# Designing a minibinder against a RING-CH-type domain

A phenylalanine on a beta strand sits at the center of this binding site, offering its aromatic ring to a partner's side chains and its backbone to a partner's strand. It belongs to the target, a RING-CH-type domain-containing protein from Bacteria candidate phyla.

The target sequence, possibly one domain of the protein: MNLDRIRAAVREKLDSGDLPPEKCLITWFGPGSGQLCVVCERVIAAADIECECEHPRGGLMRFHQACFAAWDEARQDMAPA

The starting design, an 83-residue minibinder: GKRKVKKIKVPYKDGTITIEYVEDEETGRPLIRVVIYGLPSKKELRRAFDKFAKLVGDLLPESLIEAAFETVWKIVERRRRAQ

Structure prediction before any mutation:
């Protein structure tokens, strides 16, 4: 999925409340778990890198690298402090 | 939960960089945690990751370590530009 579609999905989910705007408490990086990315809703394959976010409201969120970066950028615009 | 395997804490000019190798207890998957206080330069971040890579040796794939570095640098770079 290209970056523009990723950014659009992130914005849509932030606006709907499906994704929270707060910063992760803890973030881990690892090989894909085979579970779904919270942004694009596609599997994070073992060959991909997974960003895992322990979030105060969202619980454990799993992202492709590009999806995580897009979420982190967009959420800062909504909750800069 | 996560089981701690290796940890390094690297001081730099304006703070600290902590990098941990943990294992996901449920899946056995290796995971890297990065915690940064302050806003390091790319060189300072690279130095911390190089020390981490030396510490863990062949316990973790180099590609995972590099992906973590790249992702973290993208975040730090964005925050430095916003300052």
């Amino acid at each position: 999925m290209n970056l523009d579609r990723i950014r659009a999905a992130v914005r849509e989910k932030l606006d709907s409340g499906d994704l929270p705007p707060e910063k992760c408490l803890i973030t881990w990086f690892g090989p894909g778990s085979g579970q779904l990315c919270v942004v694009c809703e596609r599997v994070i394959a073992a060959a991909d890198i997974e960003c895992e976010c322990e979030h105060p409201r969202g619980g454990l969120m799993r992202f492709h690298q590009a999806c995580f970066a897009a979420w982190d950028e967009a959420r800062q615009d909504m909750a800069p402090a | 939960g996560k089981r701690k395997v290796k940890k390094i804490k690297v001081p730099y000019k304006d703070g600290t960089i902590t990098i941990e190798y943990v294992e996901d207890e449920e899946t056995g998957r290796p995971l890297i945690r990065v915690v940064i206080y302050g806003l390091p330069s790319k060189k300072e971040l690279r130095r911390a990751f190089d020390k981490f890579a030396k510490l863990v040796g062949d316990l973790l794939p180099e590609s995972l370590i590099e992906a973590a570095f790249e992702t973290v640098w993208k975040i730090v770079e964005r925050r430095r530009r916003a300052q």

Every structure and outcome here is computed, and none has been tested in the laboratory.

At the start, the binder's third strand pairs with the target through backbone hydrogen bonding between binder I32 and target F29. The binder's second helix covers the F29 ring and continues past target F68, while binder R29 forms salt bridges with target E50 and E52. Each round mutates the running best and is compared with it.

1. What do Y12F and R80K do? Prediction: the pair is tolerated, with computed binding about the same. Binder position 12 lies in a loop and position 80 in the second helix, and neither has a lasting target contact before or after. The starting design remains the running best.

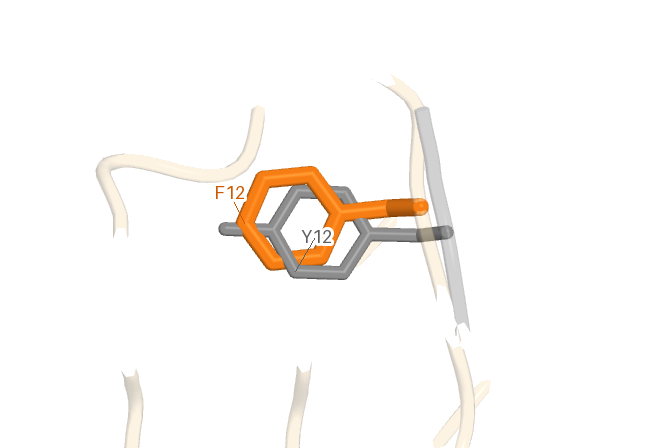
Y12F, with the old side chain gray and the new one orange; target residues, blue in these close-ups, are too distant to appear here. The close-ups each come from a single predicted structure, whose polar contacts are dashed; a bond that most other predictions lack is treated as absent in the text.

2. How does R33V fare in the third strand? Prediction: it is severely damaging, and is dropped. The binder's arginine lies against target I26 and W28, whereas the valine design has no reliable placement on the target. Valine's branching close to the backbone may suit this spot poorly, but there are no new contacts to confirm that.

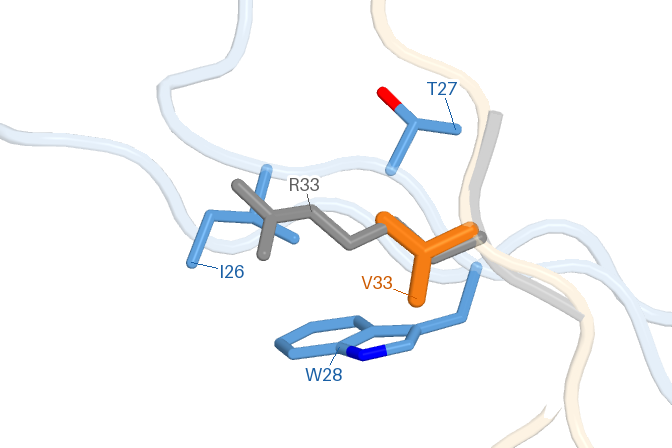
R33V beside target I26, T27 and W28.

3. What about I75M in the second helix? Prediction: computed binding goes up, and M75 joins the running best. Both side chains rest against target F68, so the partner is unchanged. Methionine is longer, unbranched and more flexible, which may let it settle more comfortably against the aromatic ring.

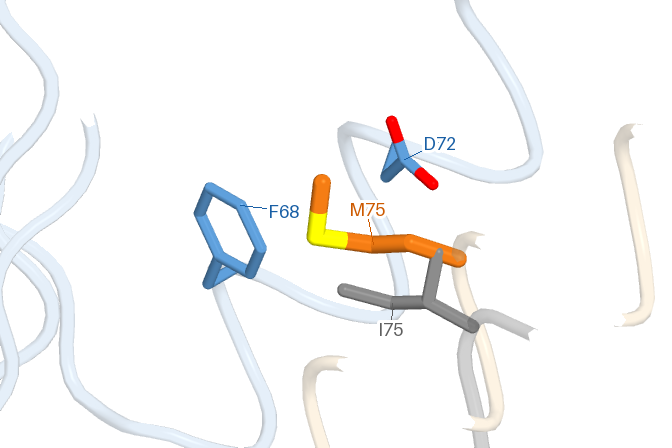
I75M with target F68 and D72.

4. What follows from combining K2L and R33A? Prediction: the pair comes out ahead, and both are kept. Binder position 2, in the first strand, still touches target W28 as leucine. Binder A33 also keeps W28 but gives up target I26. Elsewhere, binder V34 gains backbone hydrogen bonding with target T27, and binder R29 and M75 gain packing against target P31 and D72, respectively. Removing long, charged side chains may let the strands pair more fully, though neither mutation can be credited alone.

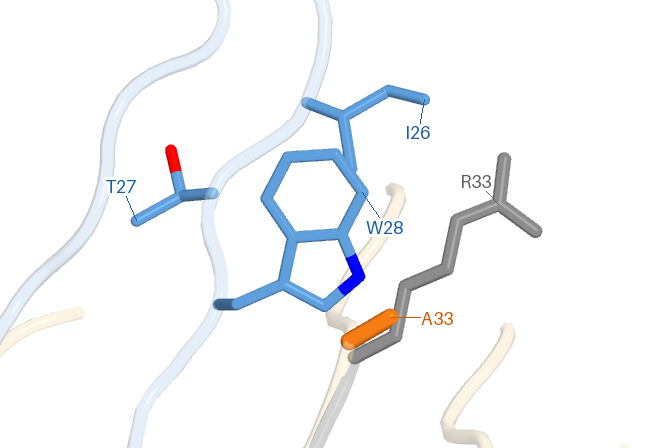
R33A next to target I26, T27 and W28.

5. How does the design respond to V22E with L64K? Prediction: binding weakens sharply, and both are discarded. The binder sits differently on the target. Its second-strand V22 only grazes target W28, while E22 forms a salt bridge with target K23. In the second helix, L64 covers target F29 and G30, but K64 finds no stable partner. Losing that nonpolar cover plausibly outweighs the new charge pair, although either mutation could be responsible.

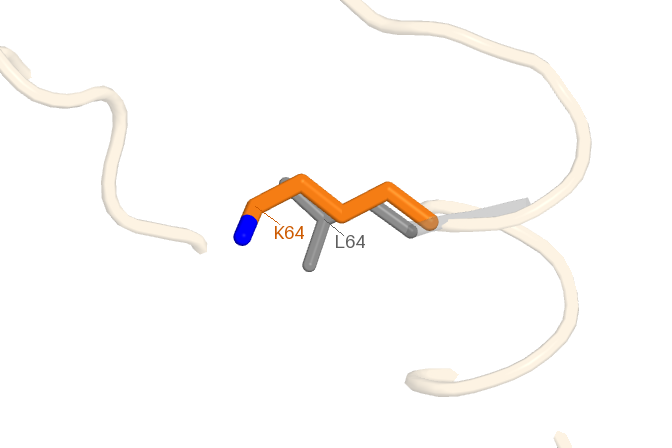
L64K, with the old binder overlaid on the new pose and no target residue near enough to draw.

6. What happens with L64F and A82F, both in the second helix? Prediction: the design is far inferior by the score, so the running best stands. Binder F64 retains target F29 and G30 and adds I49, while position 82 has no persistent contact either way. Binder V22 now leans on target W28, but binder R29 loses target S33, and binder R78 loses its hydrogen bond to the backbone of target A69. A larger ring at 64 may nudge the helix out of place, though its effect is not isolated.

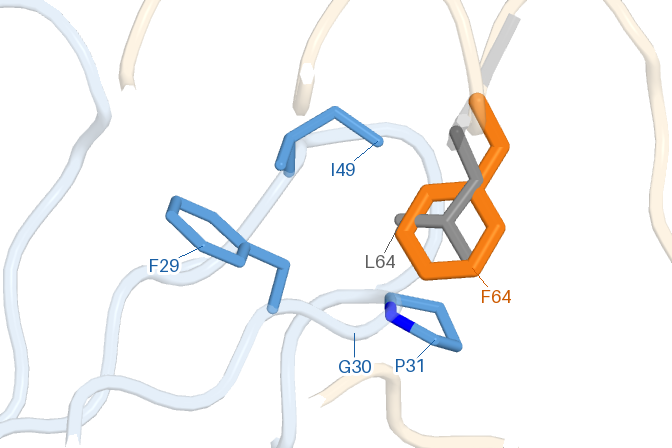
L64F among target F29, G30, P31 and I49.

7. Does D14G change anything? Prediction: computed binding holds about level, and the mutation is not retained. Glycine removes a charge and adds flexibility to a binder loop, but neither residue engages the target consistently.

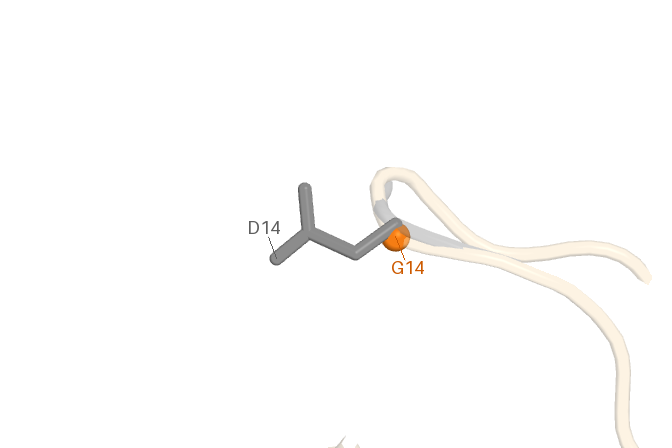
D14G, with no target residue within drawing distance.

8. Where do V72T and K74E lead? Prediction: together they are advantageous, and both carry forward. In the binder's second helix, T72 only brushes target F29, which valine packs against, and E74 lightly meets target A69, where lysine has no regular contact. Binder R79 gains a salt bridge with target D72, while binder R78 adds packing on D72 and a backbone hydrogen bond to target Q76. In exchange, binder A67 and R78 lose hydrogen bonds to target Q65 and A69, and binder M75 leaves D72. The helix seems to resettle, with neither mutation clearly the cause.

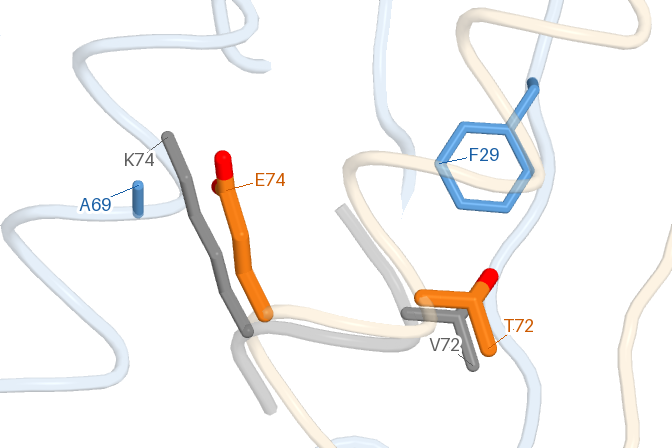
V72T and K74E with target F29 and A69.

9. What is the effect of R29K with R78H? Prediction: computed binding goes down steeply, and both arginines stay. In the third strand, binder K29 hydrogen bonds to the backbone of target P31 and G32 but lacks arginine's salt bridges to E50 and E52. In the helix, binder H78 touches target A69 and E73 but loses the salt bridge to D72. These acidic patches probably favor arginine's reach and broad charged tip, though the two losses cannot be weighed separately.

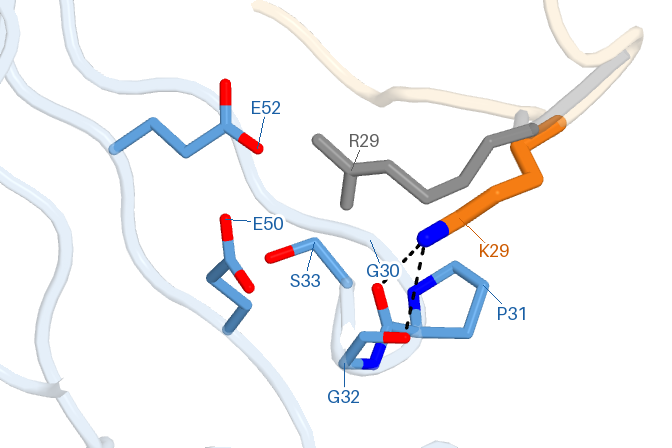
R29K with target G30 through S33, E50 and E52.

10. How does L2R compare with the running best? Prediction: it is tolerated, with no clear gain, so L2 stays. Binder R2 keeps the contact with target W28 and adds a salt bridge to target E52, but it also approaches the positive target R62. Attraction and repulsion may roughly cancel.

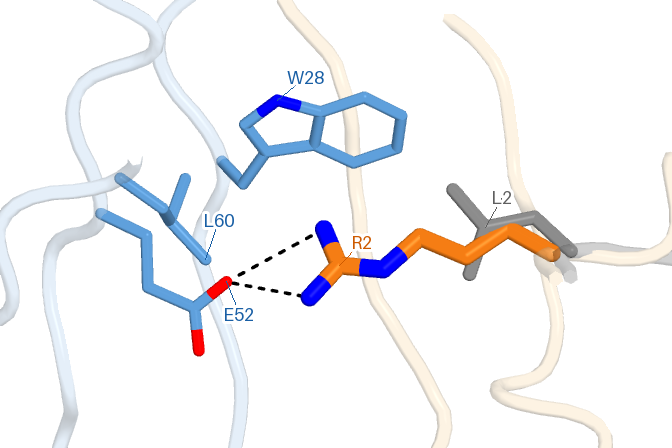
L2R near target W28, E52 and L60.

11. What if A33R restores the original residue? Prediction: the two designs are about even, and A33 remains. Arginine touches target I26 as well as W28, while binder R79 loses its salt bridge to target D72. Either residue evidently fits here, which cautions against attributing round 4 to alanine alone.

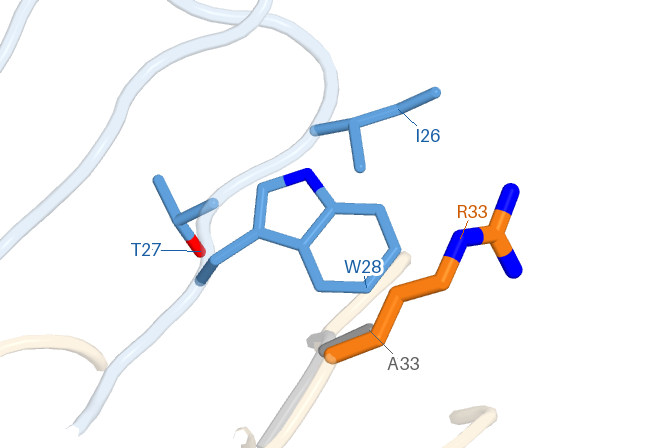
A33R alongside target I26, T27 and W28.

12. What comes of I8V and V35A? Prediction: the pair strengthens binding, and both enter the running best. Binder position 8, in the first strand, has no sustained target contact in either form. In the third strand, V35 rests on target I26, whereas A35 only skims L25 and I26. Lighter contact does not itself explain the gain, which could come from either mutation.

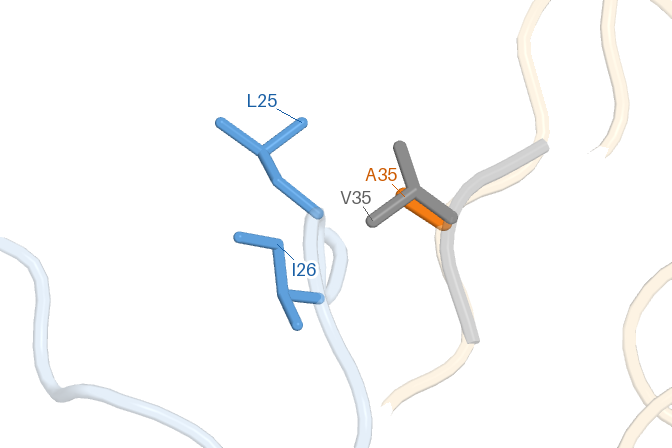
V35A with target L25 and I26.

13. How do R29G and V34S play out in the third strand? Prediction: the design falls far behind, and neither is kept. No dependable bound arrangement emerges. Glycine removes the side chain that reaches target E50 and E52, and serine puts a small polar group where valine meets target F29. Either loss could plausibly unseat the strand.

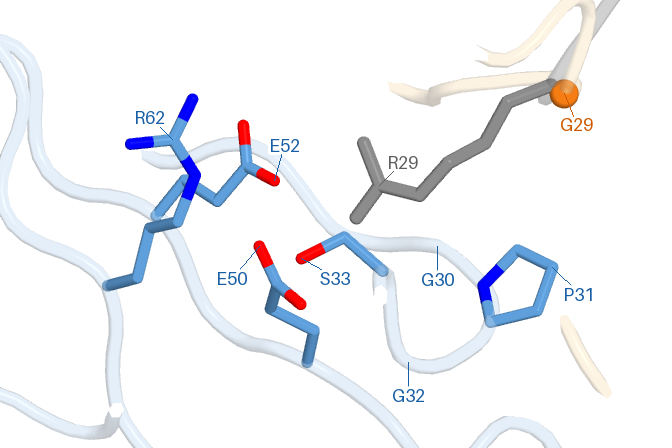
R29G with target G30 through S33, E50, E52 and R62.

14. And A33W together with V34L? Prediction: the pair is strongly damaging, and is set aside. Binder W33 touches target I26 in addition to W28, L34 preserves valine's backbone bonding to target T27 and its contact with F29, and binder R29 gains packing against target P31. These contacts do not account for the drop. Extra bulk between the paired strands is one possible cause.

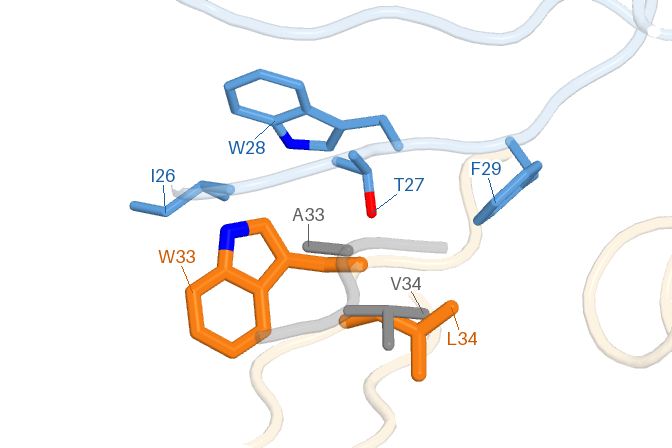
A33W and V34L against target I26, T27, W28 and F29.

15. What does I36V do, farther along the third strand? Prediction: computed binding is essentially unchanged, and I36 stays. Both side chains make only glancing contact with target L25, so the missing carbon probably matters little. Binder R79 loses a hydrogen bond to the backbone of target C24 at no evident cost.

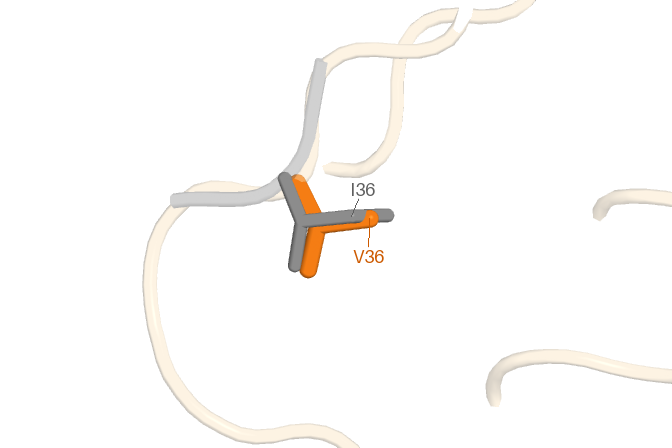
I36V, with no target residue close enough to show.

16. How does L64W fare by itself? Prediction: it is inferior by the score, and leucine stays. Binder L64 lies over target F29 and G30, while W64 touches G30, P31 and I49 and leaves F29. Alongside rounds 5 and 6, this suggests that the position suits a medium-sized aliphatic side chain better than a charge or a large ring.

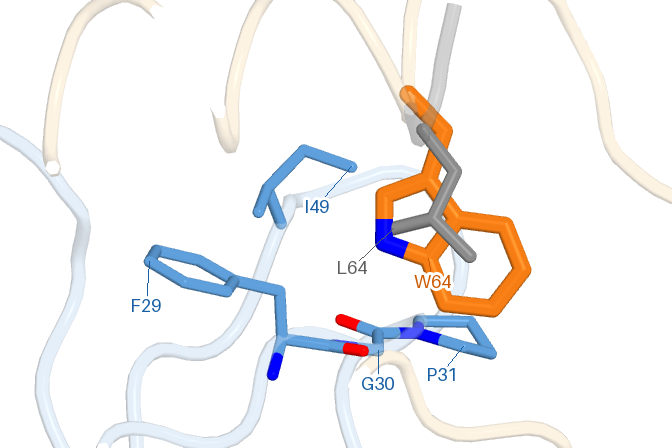
L64W amid target F29, G30, P31 and I49.

The overall best is the design from round 12, carrying K2L, I8V, R33A, V35A, V72T, K74E and I75M. It comes out far ahead of the start in the prediction, and its interface is modelled with confidence.

Its sequence: GLRKVKKVKVPYKDGTITIEYVEDEETGRPLIAVAIYGLPSKKELRRAFDKFAKLVGDLLPESLIEAAFETTWEMVERRRRAQ

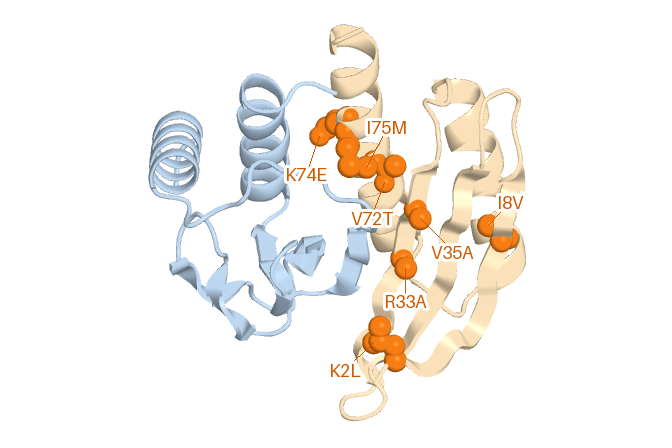
The final complex, with the target pale blue, the binder pale orange and side chains that differ from the start as orange spheres.

What does this target want from a binder? The predictions favor a strand that pairs with the backbone of target T27 and F29, here through binder V34 and I32, with compact side chains around the F29 ring: binder V34, L64, A68 and T71. Against target F68, methionine at binder position 75 is preferred to isoleucine, the only gain traced to a single mutation. The favored designs also keep arginines at binder positions 29 and 78, the first facing target E50 and E52, the second facing D72. Beside target W28, binder L31 supplies nonpolar contact, and position 33 accepts alanine or arginine.

The predictions disfavor valine at binder position 33 and tryptophan at 64. With less certainty, because the mutations come in pairs, they also argue against lysine or phenylalanine at 64, serine at 34, enlarging 33 and 34 together, and replacing the arginines at 29 and 78. Added contacts alone are a poor guide here, since several bulkier designs touch more of the target while computed binding falls.